# A helical minibinder for a bacterial ArsC family reductase

The surface covered by this binder was a largely helical patch of a bacterial ArsC family reductase, where acidic side chains surrounded a small nonpolar area. The 76-residue minibinder lay across it with two helices.

Target sequence: MTGIVVYGIKSCDTMKKAMTWLNDHGVAYTFHDYKKQGADPDMVKAAIAEHGWDKVINRAGTTWRKLPEEVRSSMGPDEAVAVAMENPSIIKRPLLSMNGKTYLGFKPDIYEALF

Starting binder sequence: DIDVKGMSSRELRRLMRDIRRLLREAEKRGTAESKALERYLIILYARALAELMKKEEEKGKKKKKKGKKGKGKKNN

Co-folded model of the target and the binder:
């Protein structure tokens, strides 16, 4: 079985819902805690290449809103990787890595289709 | 080059303000050299913001603990 990794911040309500769902459905996974381990640059780059930076970065979140217009207006793939590495809370949570693909956010319907 | 971890909250806010000014100036130039500078400045801003948020979070925890213990004095 190829490794399944769930990235995020444990204290987030959406993260708790996702991990509870996975546990209830007997899914084996590794939790990558951004607060303990920081962001994974290879994962962030892969997710951005797959989805685009504008979907990987949570632009509805507090960290994005704390960035000034001068930084937000200059955002592109390389800049998003850099910002995410410095402020992992800006990455949409959870991020599920499975079979060489990434999945953004928790939606039970999507998880049911995957497992 | 610049060590944000040794900076106070005031110094971080000053740095972040200076970075915003420099980004505006670099954007106006629009050269390949200024775009490299913009990327460096964006990274530095993100780093300073992360450190500032960490310091403010620690400050909030410290106030919470002192309030529970009944200490009212703020002392550096």

In the starting model, helix 1 of the binder faced the target's Pro68 and Glu70, while helix 2 stretched from the target's Asp78 past Glu86 to Lys66. All structures and binding outcomes were computed, and none was measured. Each candidate carried one binder mutation and was compared with the reference, the best design up to that point.

## Position 42 and the edge near Glu70

The first candidate, I42F, enlarged a helix 2 isoleucine that rested against the target's Glu79. Predicted affinity decreased sharply. The model could not place this binder reliably, so the cause was uncertain, although the ring may have been too bulky for the site.

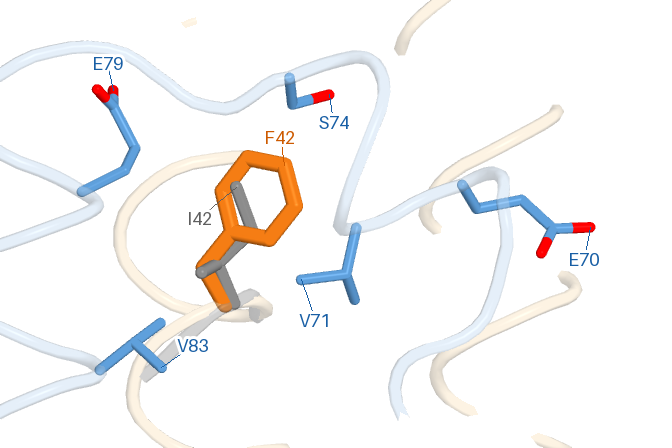
I42F laid onto the earlier pose near target Glu70, Val71, Ser74, Glu79 and Val83, with the old side chain in gray, the new one in orange and target residues in blue. Dashes in these pictures mark polar contacts in a single prediction; the discussion ignores those that don't recur across predictions.

E27K reversed the charge of a helix 1 glutamate that only grazed the target's Ser73. The candidate was a better predicted binder and became the reference. Lys27 lay against the target's Glu70 and hydrogen-bonded to its backbone, as well as to Ser73 and Ser74. On helix 2, Ala50 gained contact with target Asn87, and Glu57 formed a salt bridge with target Lys35. A positively charged hydrogen-bond donor probably suited this oxygen-rich edge better than another acid. Later candidates all retained Lys27.

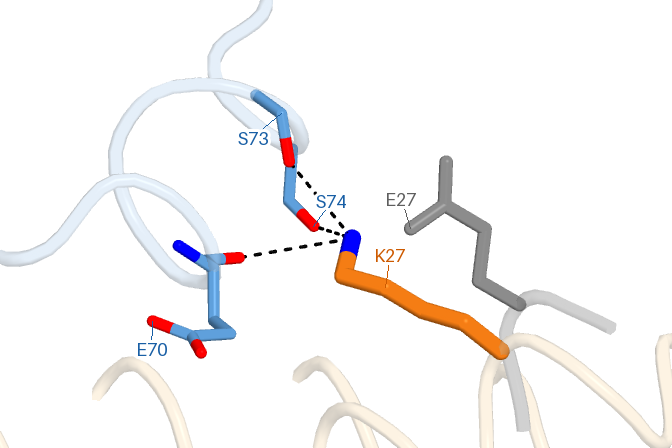
E27K beside target Glu70, Ser73 and Ser74.

K73A shortened a lysine in a loop of the binder that had no lasting contact with the target. Predicted affinity was essentially unchanged, and the reference stayed. Alanine made no steady contact either, as expected for a position outside the interface.

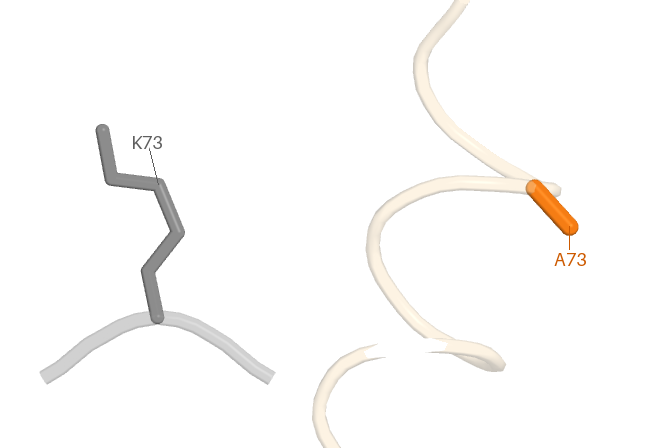
K73A, with the old binder laid onto the new pose and no target residue near enough to draw.

On helix 1, R20D replaced an arginine that lay against the target's Pro68 and Glu70 and formed a salt bridge with the latter. This candidate was expected to be a weaker binder. Asp20 touched only Pro68, and its negative charge was probably unwelcome so near Glu70.

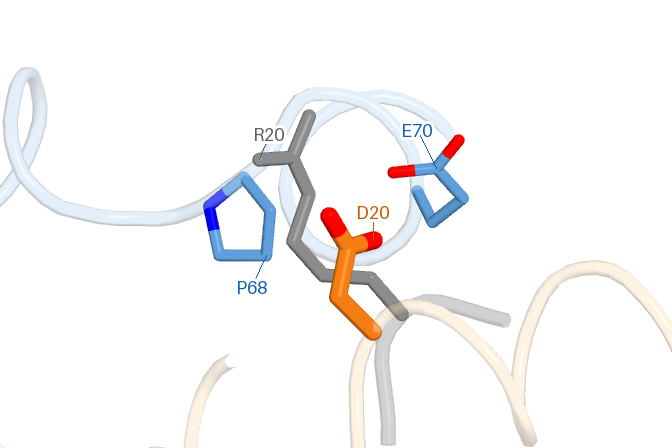
R20D beside target Pro68 and Glu70.

## The face of helix 2

I42F was then tested in the Lys27 background, where the binder's Ile42 touched the target's Ser74. The calculation again disfavored it, though less severely. This time the ring could be seen reaching target Val71, Ser74, Met75, Glu79 and Val83, while the binder's Ile43 lost contact with target Glu86. Accommodating the ring may have disturbed the seating of the helix; a larger footprint was not in itself an advantage.

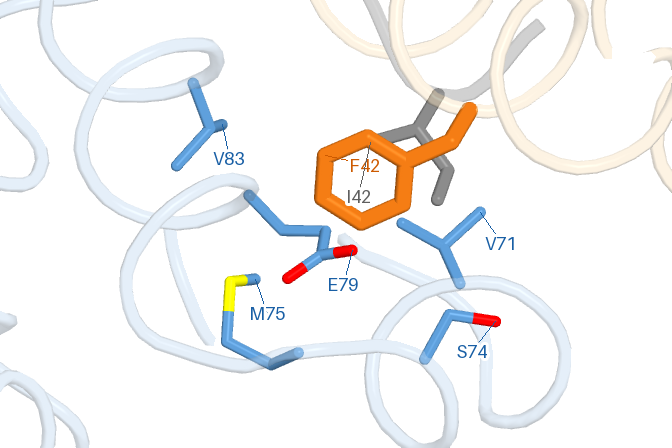
I42F among target Val71, Ser74, Met75, Glu79 and Val83.

R47N removed a binder arginine that leaned on the target's Glu86 and paired with its charge. The result was a poorer predicted binder. Asn47 hydrogen-bonded to target Asn87 instead, and the binder's Leu23 reached Val71. However, Ala46 and Ala50 lost their contacts with target Glu86 and Asn87, respectively, and the salt bridge from Glu57 to target Lys35 disappeared. The short, neutral amide apparently could not hold this stretch of helix as arginine had.

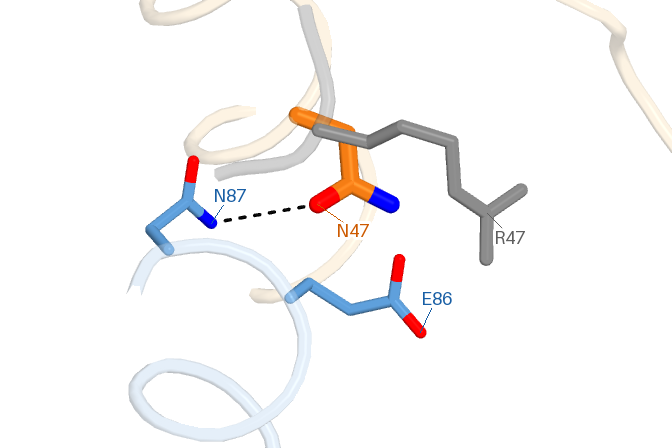
R47N beside target Glu86 and Asn87.

I43V trimmed a methyl group from a binder isoleucine that contacted the target's Ala82 and Glu86. The calculation showed no clear preference, and isoleucine was kept. Val43 still touched Glu86, although its contact with Ala82 was gone and the binder's Ala46 also left Glu86. A slightly smaller branched side chain seemed adequate here.

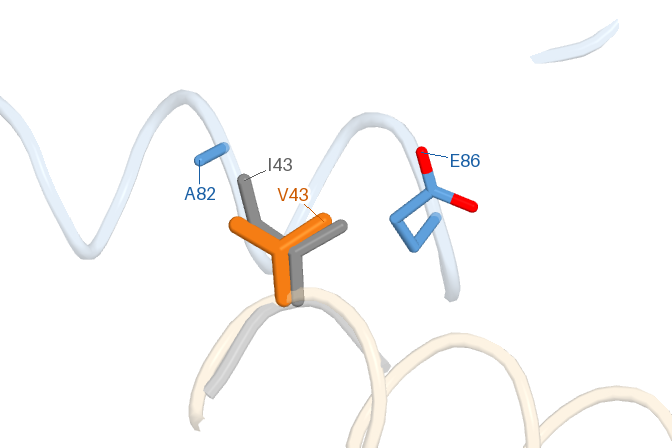
I43V beside target Ala82 and Glu86.

The binder's Tyr45 covered the nonpolar patch formed by target Leu67, Pro68 and Val71, and Y45K exchanged it for a flexible, charged chain. The candidate was predicted to bind far more weakly. No dependable pose emerged, but lysine was plausibly a poor substitute for a flat ring on such a surface.

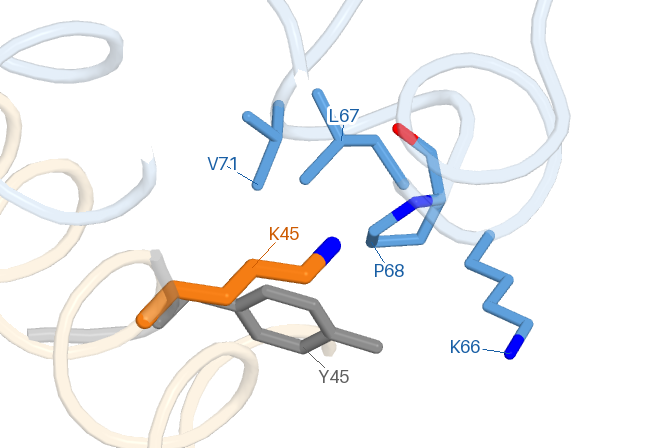
Y45K laid onto the earlier pose near target Lys66, Leu67, Pro68 and Val71.

Farther along helix 2, M53W put a large, rigid ring in place of a methionine that rested on the target's Lys66. Predicted affinity fell steeply. Trp53 touched both Thr63 and Lys66, the binder's Leu23 reached target Val71, and the backbone of Ala46 hydrogen-bonded to target Asn87. Meanwhile, the binder's Leu49 lost target Lys66 and Leu67, and Ala50 lost its hold on Asn87. The ring probably wedged these neighbors away from the surface.

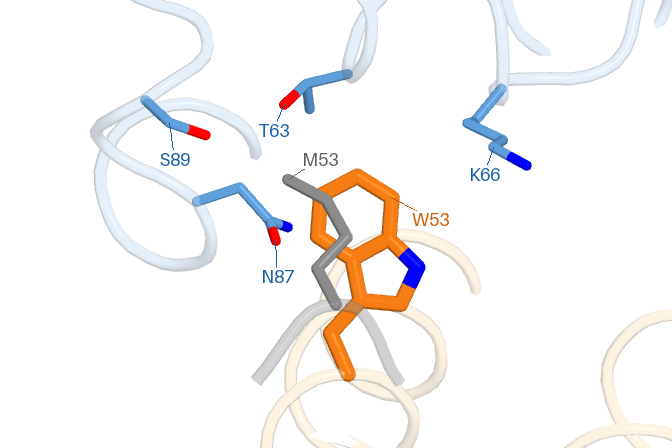
M53W near target Thr63, Lys66, Asn87 and Ser89.

## The flanks at Glu70 and Asp78

R20K conserved the positive charge of the binder arginine that contacted target Pro68 and formed a salt bridge with Glu70. Predicted binding held about level, so the reference stood. Like Asp20 before it, Lys20 touched only Pro68. Because both substitutions lost the salt bridge but only aspartate was disfavored, the charge at this position probably mattered more than the particular ion pair.

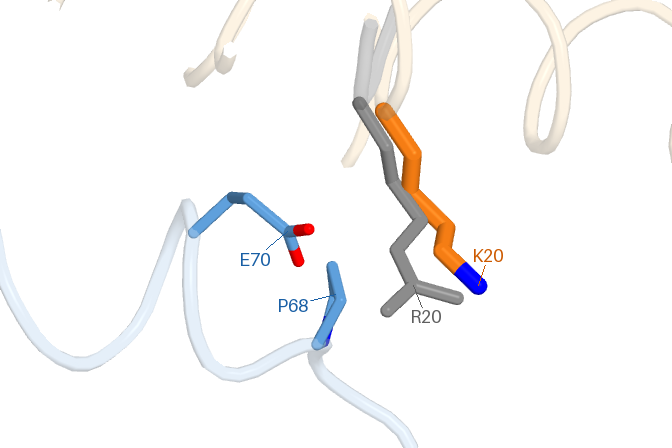
R20K beside target Pro68 and Glu70.

I42Q introduced a polar amide where the binder's isoleucine touched target Ser74. The candidate was a much poorer predicted binder. It adopted a different pose, in which Gln42 only brushed target Lys45, Asp78, Val81 and Ala82. Together with the phenylalanine results, this suggested that the site needed a side chain both nonpolar and compact.

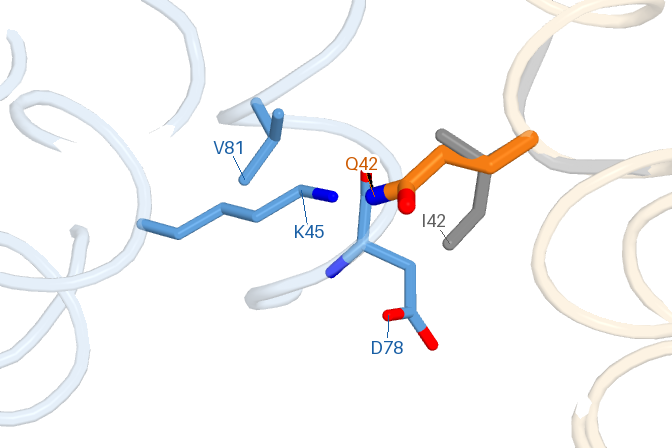
I42Q near target Lys45, Asp78 and Val81, with the old binder laid onto the new pose.

R39K altered a helix 2 arginine that formed salt bridges with the target's Asp78 and Glu79. There was little change in predicted affinity, and the mutation was not adopted. Lys39 scarcely reached Asp78, which implied that the salt bridges had contributed little, perhaps because exposed charges are already well solvated by water.

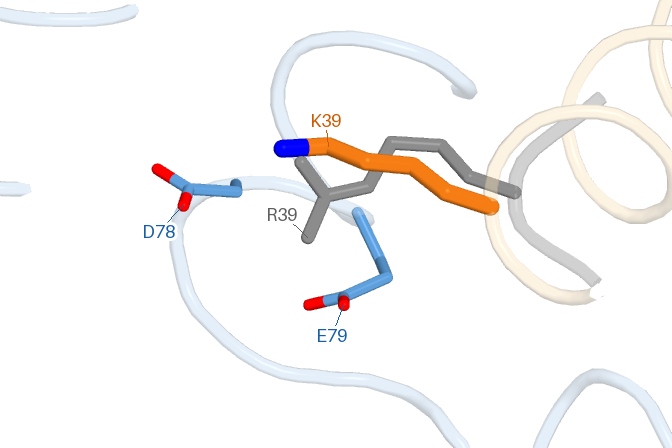
R39K beside target Asp78 and Glu79.

L23H placed a polar ring on helix 1, where leucine had lain against the target's Glu70. The calculation strongly disfavored it. His23 still touched Glu70, but the binder's Arg20 and Lys27 no longer packed against that residue, and Lys27 lost its hydrogen bond to the Glu70 backbone. Leucine's shape probably allowed these neighbors to settle around the glutamate.

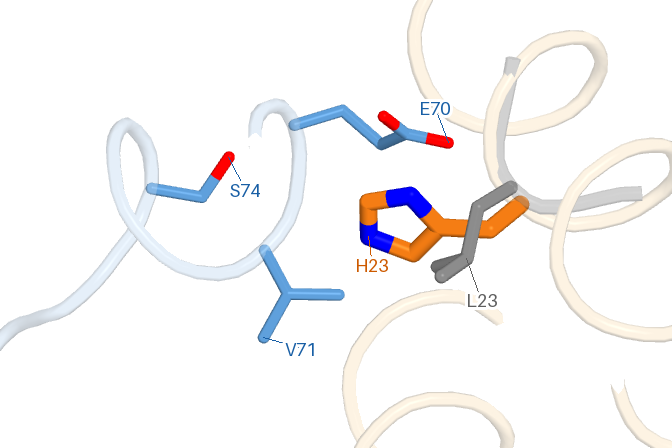
L23H near target Glu70, Val71 and Ser74.

## The middle of helix 2

Y45W enlarged the binder's aromatic ring over target Leu67, Pro68 and Val71. This candidate was expected to be a much weaker binder. Trp45 touched the same residues, and the backbone of Ala46 gained a hydrogen bond to target Asn87. Yet the binder's Leu49 lost target Leu67, and Lys27 lost both its packing and its backbone hydrogen bond with target Glu70. Since lysine had also fared badly, the patch appeared to need a ring of about tyrosine's size.

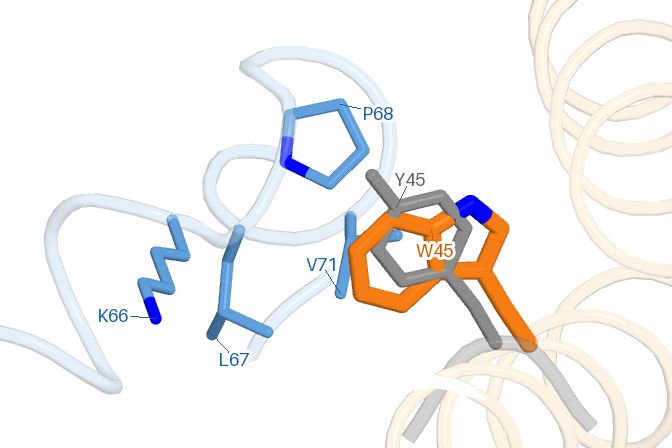
Y45W near target Lys66, Leu67, Pro68 and Val71.

A46G deleted the binder methyl group that sat against target Val83 and Glu86. Predicted affinity decreased. The Gly46 backbone hydrogen-bonded to target Asn87, and the binder's Arg39 and Ile42 settled against Asp78 and Glu79, respectively, but Ile43 lost target Glu86 and Ala50 lost Asn87. Glycine probably left a small gap, and it also tends to destabilize helices.

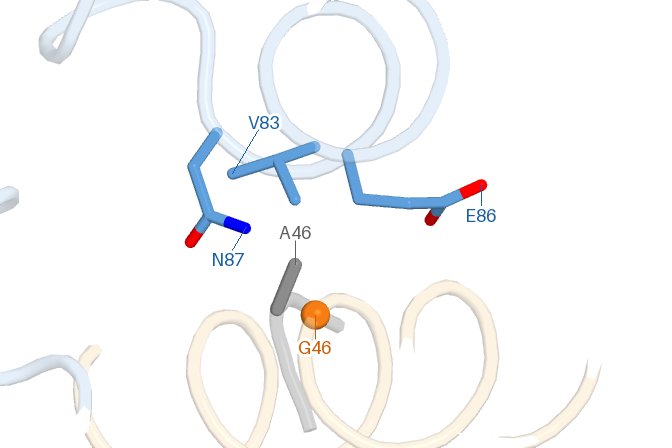
A46G near target Val83, Glu86 and Asn87.

L49G removed the binder side chain that spanned target Lys66 and Leu67. The candidate was predicted to bind much more weakly. Gly49 made no steady contact, and packing was also lost from the binder's Lys27, Ile43 and Ala50, although Leu23 reached target Val71 and Ile42 reached Glu79. Such scattered changes suggested that leucine helped to position the whole binder.

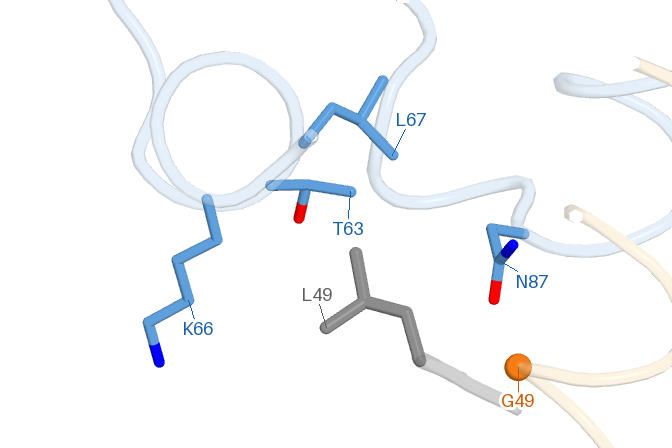
L49G near target Thr63, Lys66, Leu67 and Asn87.

## The periphery

R39F substituted an aromatic ring for the binder arginine paired with target Asp78 and Glu79. Predicted affinity increased, and this candidate became the reference. Phe39 lay against Asp78, Glu79 and Ala82. Even acidic residues have nonpolar carbon atoms, and covering these along with the alanine was probably worth more than the salt bridges, which the lysine variant had suggested were dispensable.

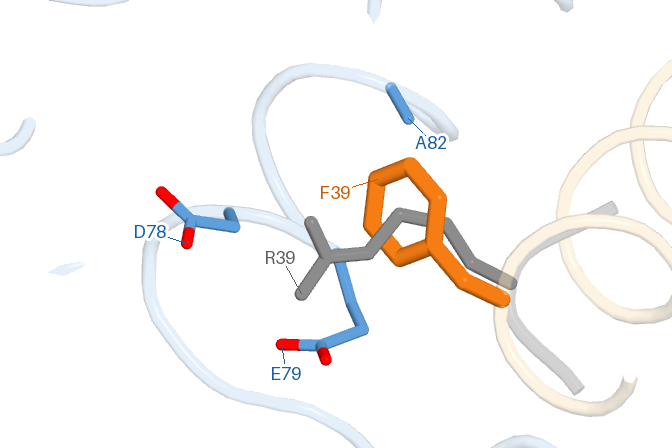
R39F beside target Asp78, Glu79 and Ala82.

R29A shortened a helix 1 arginine that had no persistent contact with the target. The candidate and the reference were about equal in predicted affinity, so arginine was retained. Ala29 likewise stayed clear of the target, consistent with a position that played little part in the interface.

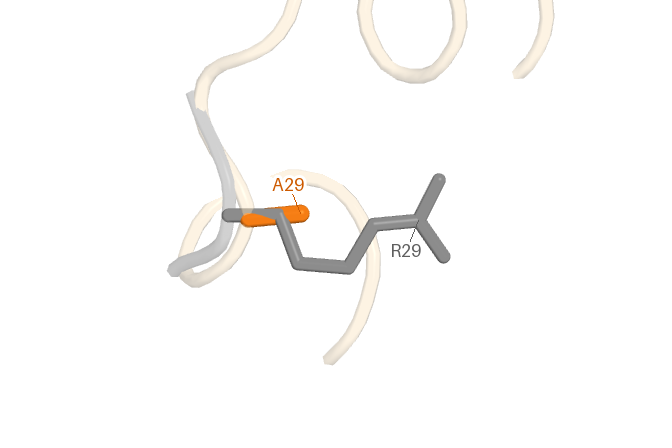
R29A, with no target residue near enough to draw.

## The interface as a whole

The best design carried E27K+R39F. It was a far better predicted binder than the starting design, and its interface was modelled with confidence.

Final binder sequence: DIDVKGMSSRELRRLMRDIRRLLREAKKRGTAESKALEFYLIILYARALAELMKKEEEKGKKKKKKGKKGKGKKNN

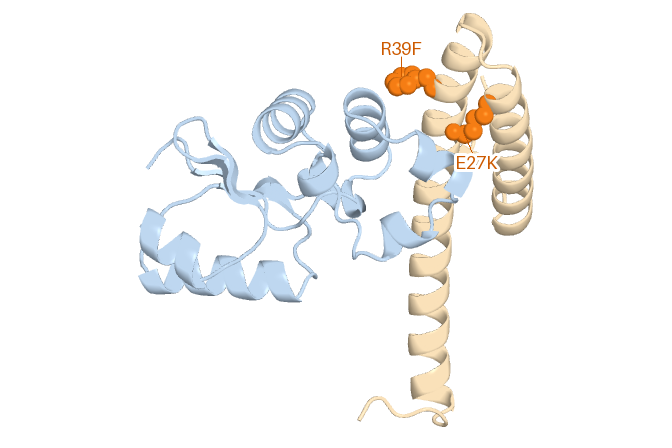
The whole final complex, with the target in pale blue, the binder in pale orange and the side chains that differ from the start as orange spheres.

The predictions favored a closely fitted, largely nonpolar face on helix 2. Tyr45 covered target Leu67, Pro68 and Val71, compact Ile42 met Val71, and Ala46 fitted against Val83 and Glu86. Leu49 and flexible Met53 lay along target Lys66. Position 43 accepted either isoleucine or valine, and position 39 did best with an aromatic ring over target Asp78, Glu79 and Ala82.

Around this face, the predictions favored positive charge at selected sites: lysine at 27 for target Glu70, Ser73 and Ser74, arginine or lysine at 20, and arginine at 47 for target Glu86. Leu23 completed the packing around target Glu70. The calculation disfavored acids at binder positions 20 and 27, larger rings at 42, 45 and 53, glycine at 46 and 49, and the polar replacements tested at 23, 42, 45 and 47. On this target, added contacts were not enough to raise predicted affinity when neighboring residues lost their fit.